# Tuning a minibinder against ribosomal protein bS16

The surface this binder covers on bacterial small ribosomal subunit protein bS16 spans several strands, their neighbouring loops and part of a helix. It mixes charged, polar and nonpolar side chains, and the 85-residue minibinder lays its first two helices across it. Every structure and binding effect described here is computed, not measured.

Target: MAVKIRLQRYGSKKRPFYRLVAADSRNKRDGRYLEIIGTYNPLTEPATVKIDEDKAQRWLAEGAQVTDTVKNLFKNAGITKKVN

Starting binder: SSWRSMTRDDAGNMLLAVLDIEERLNADASRALLRLARIRHKILEADDPRELFREFHRVFMRLLRRHPEFRDEILRRAAEKKAAQ

Computed backbone of the complex, before any changes:
Amino acid sequence: MAVKIRLQRYGSKKRPFYRLVAADSRNKRDGRYLEIIGTYNPLTEPATVKIDEDKAQRWLAEGAQVTDTVKNLFKNAGITKKVN
Amino acid sequence: SSWRSMTRDDAGNMLLAVLDIEERLNADASRALLRLARIRHKILEADDPRELFREFHRVFMRLLRRHPEFRDEILRRAAEKKAAQ
């Protein structure tokens, strides 16, 4: 199973919310996910990202791919893959 | 399309069209997506979003120009979302 950490919109078009999810890369983007990793709030300045680092590191250790959008959000939150 | 005729729903549809292909974006296009999301939310809060529509349109059109590989699919998805509302 190929896992990808990606950005997901939920809520309505007029009240969107964004979260980071681990998902099977074969799933449609607004479909099922395996786990919620965090949230992204573009309303604040700077935009706020809240990430559960334990969850993020577990999926990274299991070889999950990360979209370039989530990579930017991880970088801004100070999350990098831990070696060892 | 001209930013002068843009509605709040248009900005939402355009943002969602880019988000639909988020997994395929490179780093530059991903930065544009995140900027569009911030402008979109400012539009939702503004009493008079005309300058925000101009900024959103500028960022969106630059994304399409710099990334022709995504352009047609983004435009198609945005049109589909507009037709569905």

Each mutant is built from, and compared with, the best design so far, called the incumbent.

## Both contact helices

What does R31S, in the binder's second helix, do?

Result: It ranks worse. Arginine and serine both only graze target N72, so the contacts do not explain the drop.

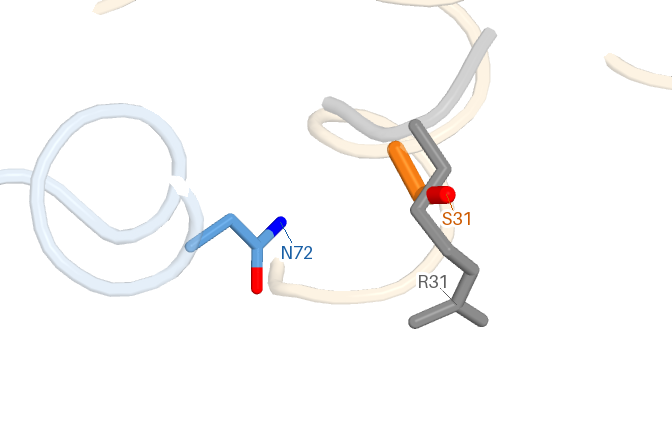
R31S near target N72, with the old side chain gray, the new one orange and target residues blue. The close-ups each come from a single predicted structure, whose polar contacts are dashed; only those that persist from model to model count as bonds in the text.

How do L19E in the first helix, L25M in the connecting loop and S30I in the second helix fare together?

Result: They are predicted to diminish binding sharply, and no reliable pose emerges. In the incumbent, L19 rests on target L7, R9 and Y18, S30 hydrogen-bonds to target T69, and L25 skims target D68. Putting a charge against nonpolar surface or removing the hydroxyl could each be costly.

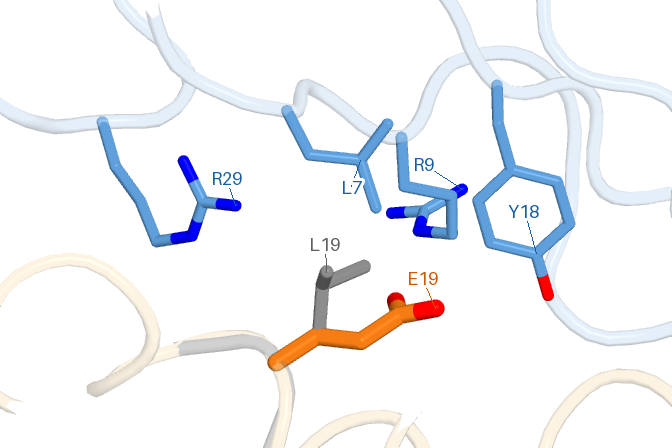
L19E with target L7, R9, Y18 and R29, the mutant overlaid on the earlier pose.

What comes of A37M, in the second helix?

Result: The mutant outperforms in silico and becomes the incumbent. Alanine touches target P42, whereas methionine reaches target L7, Y18 and Y40. Its long, flexible side chain probably covers hydrophobic surface that a methyl group cannot reach.

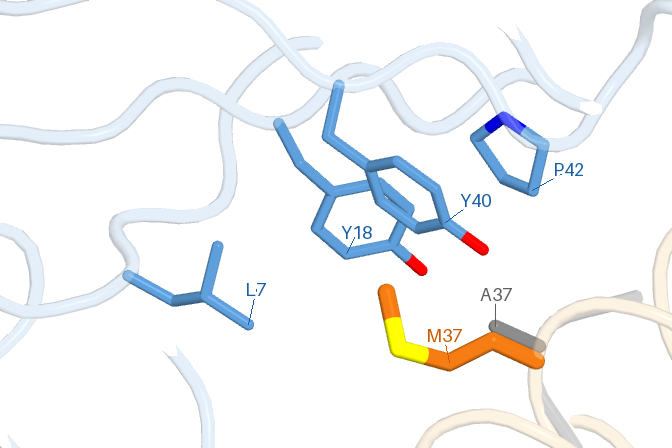
A37M with target L7, Y18, Y40 and P42.

What happens with L19W and R40Y, one in each contact helix?

Result: The predicted effect is positive, and both swaps are kept. Leucine contacts target R9 and Y18; tryptophan spreads over target L7, Q8, R9, R29 and D30, hydrogen-bonding to D30 and, through its backbone, to R29. Binder position 40 bonds to the backbone of target K13 with either residue. The broad indole ring is the likelier contributor, though neither swap is tested alone.

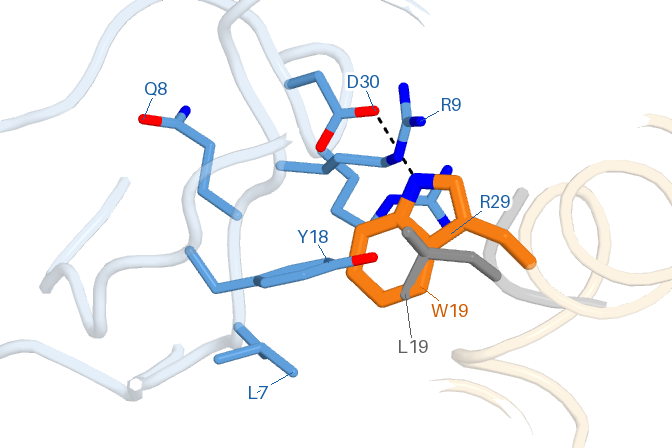
L19W with target L7, Q8, R9, Y18, R29 and D30.

## The first helix and the target's strands

How does the first-helix pair N13Q and E22D compare?

Result: It is inferior by the score. Q13 loses the hydrogen bond that asparagine makes to target K13. D22 retains glutamate's salt bridge to target R29 and hydrogen bond to target T69, but stops packing on T69. Both swaps preserve chemistry, so side-chain length may matter here.

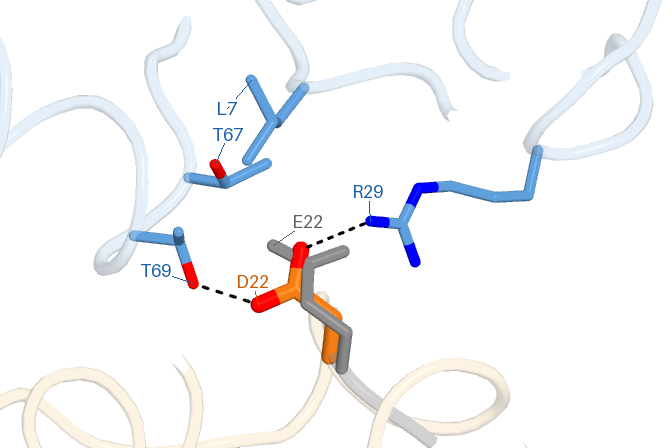
E22D with target L7, R29, T67 and T69.

What follows from S2N near the N terminus, L16D in the first helix and E45N in the second?

Result: This mutant is predicted to boost binding and takes over as incumbent, with all three swaps. Where leucine lies against target R9 and K13, aspartate forms salt bridges with both. Binder position 2 has no stable contact and position 45 merely brushes target L43, before and after. Charge pairing at position 16 is therefore the most plausible cause.

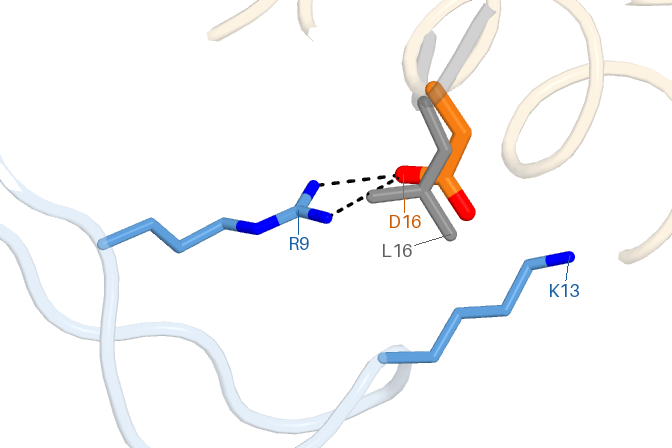
L16D with target R9 and K13.

What if S5N and A78V, both away from the interface, accompany W19L?

Result: The mutant ranks far worse. Leucine keeps only target R9 and Y18, giving up tryptophan's hydrogen bonds and its packing on target L7, Q8 and R29. Binder D16, E22 and E23 also lose salt bridges, suggesting that the ring helps seat the whole helix.

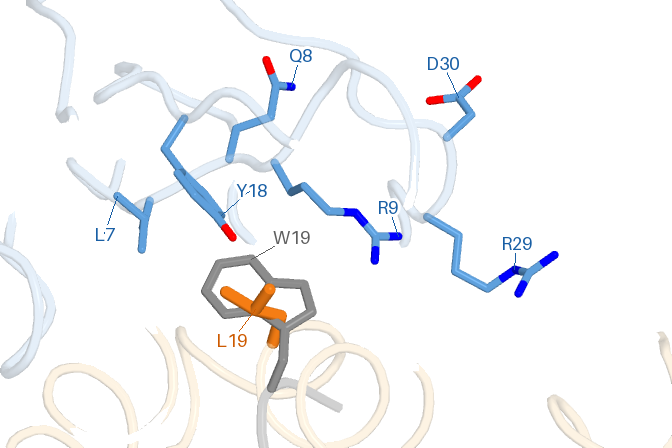
W19L with target L7, Q8, R9, Y18, R29 and D30.

How do E23V, the loop swap N26H and M37Y perform?

Result: They underperform badly in silico, leaving no trustworthy pose. Valine cannot replace the salt bridges from E23 to target K4 and R6, and tyrosine may be too bulky where M37 meets target Y18. N26 has only marginal contact with target D68. The blame cannot be apportioned.

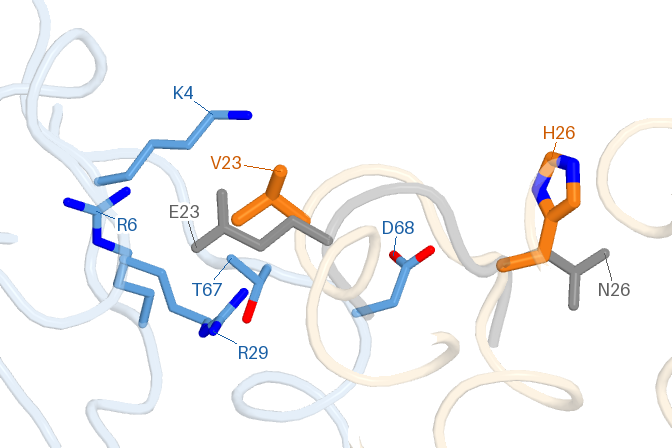
E23V and N26H with target K4, R6, R29, T67 and D68.

## The second helix and its neighbours

What does S30T do by itself?

Result: The predicted effect is about neutral, and the incumbent stays. Serine packs against target D68 and T69 and hydrogen-bonds to T69; threonine retains only the packing on T69. That hydrogen bond thus appears dispensable.

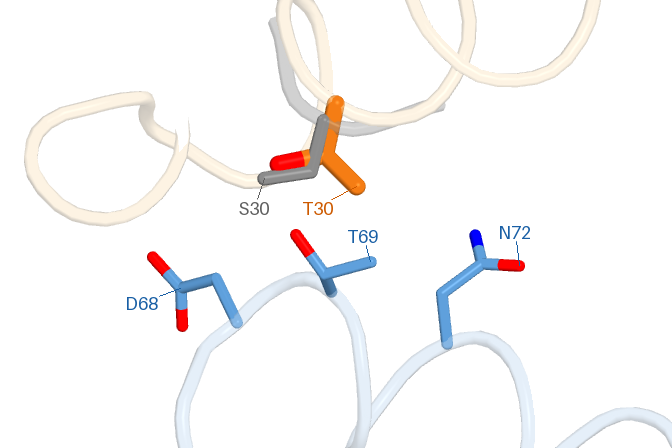
S30T with target D68, T69 and N72.

Where do E23D, L25Q and H41K leave the design?

Result: It ranks worse, and the pose shifts. D23 lacks glutamate's salt bridges to target K4 and R6, while Q25 grazes target K4 instead of D68. In the second helix, histidine packs on target P16, P42 and L43; lysine keeps L43, bonds to the backbone of target T44 and pairs with target E45. These new polar contacts apparently do not offset the losses.

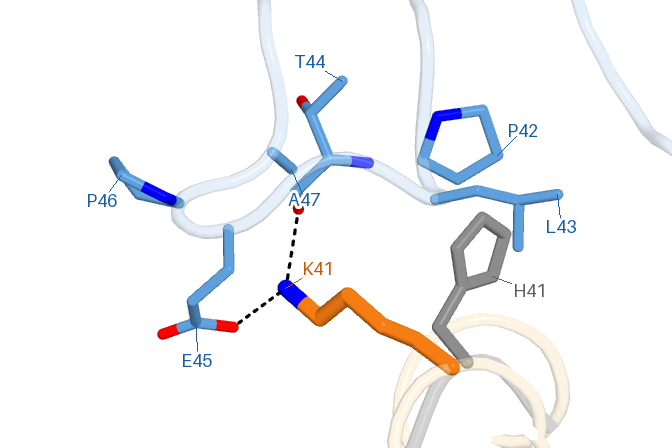
H41K with target P42, L43, T44, E45, P46 and A47, the old binder overlaid on the new pose.

What is the effect of E22D, M37Q and H41W combined?

Result: It is strongly negative in the prediction. D22 keeps its bond to target T69 but loses the salt bridge to target R29. Q37 still meets target Y18, and W41 touches the same residues as histidine. A polar amide on nonpolar surface or an oversized ring might fit poorly, but the contacts single out neither.

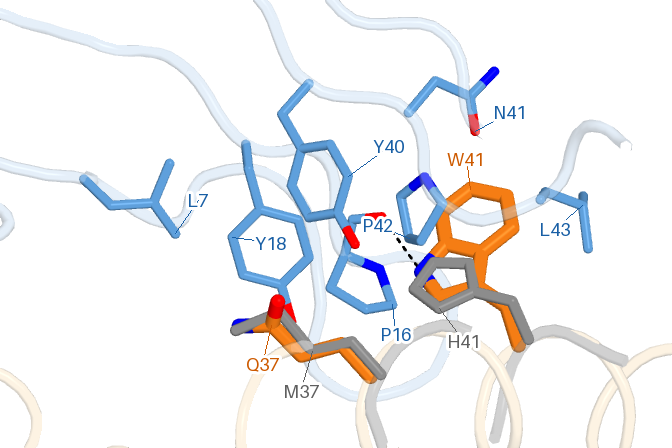
H41W and M37Q with target L7, P16, Y18, Y40, N41, P42 and L43.

How do W19R and the second-helix swap K42Y fare?

Result: The pair is far inferior by the score. R19 gains a salt bridge to target D30, but loses most of tryptophan's packing and sits close to the positive charges of target R9 and R29, which probably repel it. Y42 forfeits lysine's salt bridge to target E45.

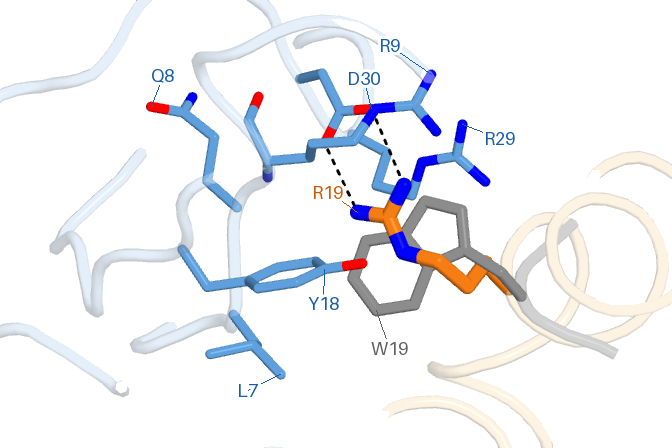
W19R with target L7, Q8, R9, Y18, R29 and D30.

## The first helix and the connecting loop

What happens when L15F and D20S, in the first helix, join L25Q?

Result: Binding is predicted to diminish greatly. F15 skims target R9 as well as Y18, S20 loses aspartate's faint contact with target R29, and position 25 still grazes target D68. Such marginal contacts explain little, although binder E23 also loses its salt bridge to target K4.

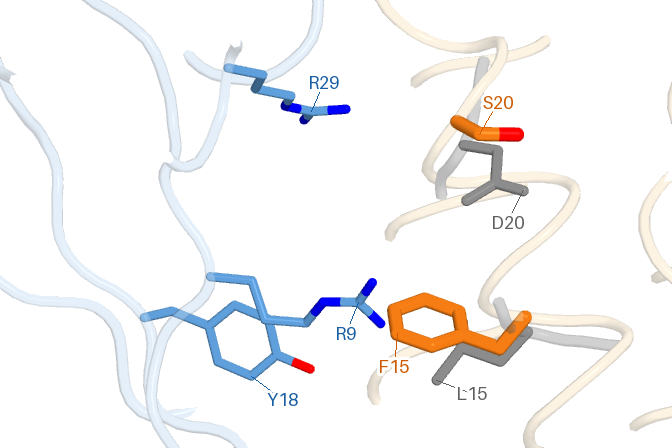
L15F and D20S with target R9, Y18 and R29.

How does S5G with E23N compare?

Result: The mutant underperforms in silico. Binder position 5 has no lasting target contact either way. Neutral N23 only brushes target R29, abandoning the salt bridges to target K4 and R6 and the packing on target T67, which likely accounts for the decline.

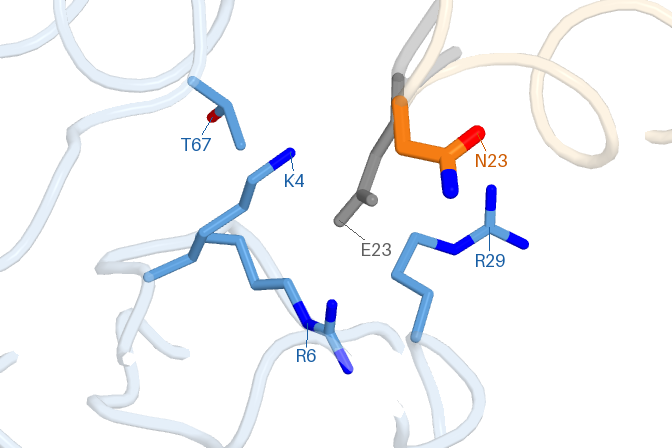
E23N with target K4, R6, R29 and T67.

What about E23N with N26D and, early in the second helix, A27Q?

Result: This combination ranks worse too. N23 again lacks both salt bridges. Position 26 stays at the fringe of target D68, while Q27 adds packing there and keeps alanine's backbone bond to target N72. The recurring loss points to binder position 23.

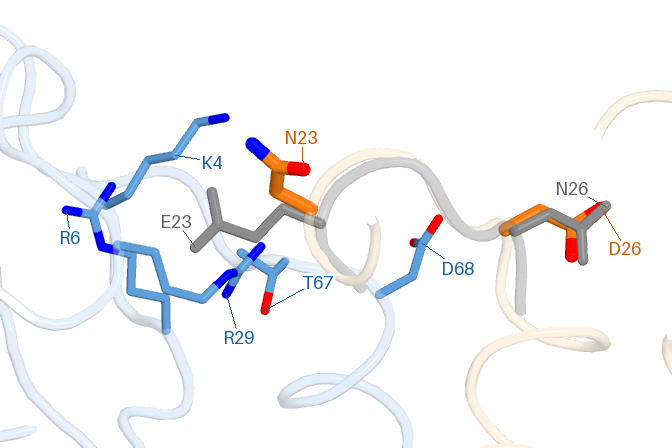
E23N and N26D with target K4, R6, R29, T67 and D68.

What comes of W19F with E22M?

Result: The predicted effect is negative. Phenylalanine preserves most of tryptophan's packing, but misses target Q8 and has no ring NH to donate to target D30. Methionine packs on target L7, R29 and T69 without glutamate's salt bridge or hydrogen bond. Packing alone seems a poor substitute for these polar contacts.

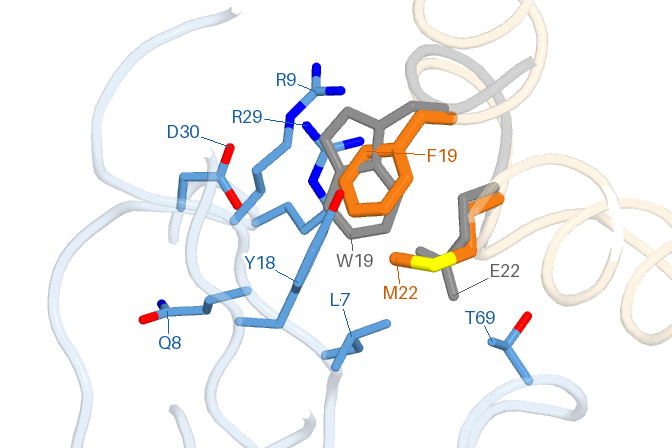
W19F and E22M with target L7, Q8, R9, Y18, R29, D30 and T69.

What does L15F do alone?

Result: It ranks about level, so the incumbent stands. Leucine grazes target Y18, and phenylalanine grazes target R9 and Y18. The earlier drop involving L15F therefore probably stems from D20S, L25Q or the combination.

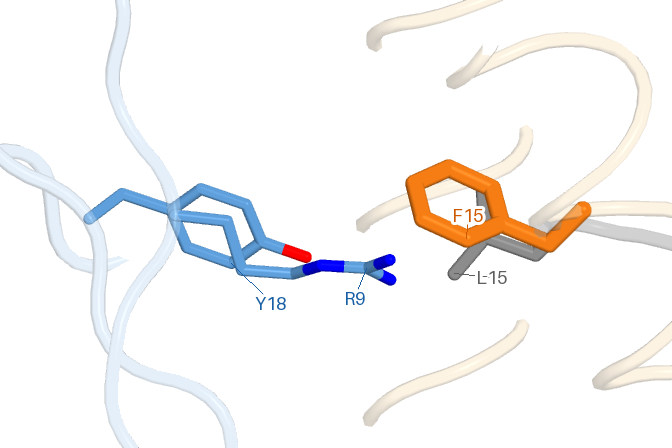
L15F with target R9 and Y18.

## What the target wants

The best design carries S2N, L16D, L19W, A37M, R40Y and E45N. It ranks far better than the start, with a confidently predicted interface.

Final binder: SNWRSMTRDDAGNMLDAVWDIEERLNADASRALLRLMRIYHKILNADDPRELFREFHRVFMRLLRRHPEFRDEILRRAAEKKAAQ

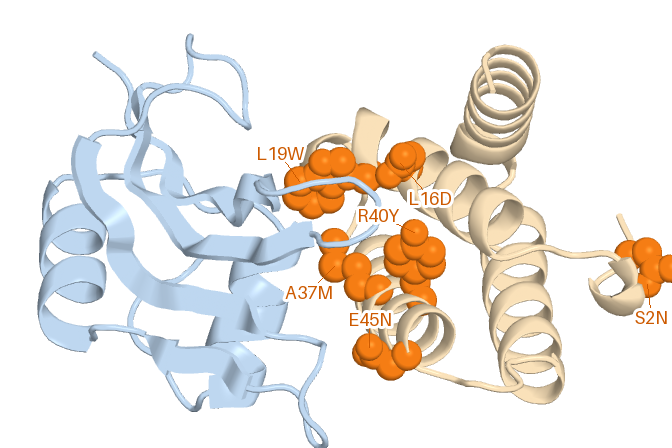
The final complex, target pale blue and binder pale orange, with side chains that differ from the start as orange spheres.

Along the binder's first helix, the predictions favor acids facing the target's basic residues: D16 for target R9 and K13, E22 for target R29, and E23 for target K4 and R6. Among them they favor tryptophan at binder position 19, which offers both broad packing and a hydrogen bond to target D30.

Along the second helix, they favor methionine at position 37 against target Y18, the one gain traced to a single swap. They also favor retaining R31, H41 against target P16, P42 and L43, and K42 beside target E45. Binder position 30 accepts serine or threonine, and position 15 leucine or phenylalanine.

The changes to avoid, by these predictions, are a smaller or charged residue at binder position 19, shortened or neutral side chains at 22 and 23, and replacements for M37 or H41 like those tried. Most of that evidence comes from combined swaps, so it is firmest where the same loss recurs, at positions 19, 22 and 23.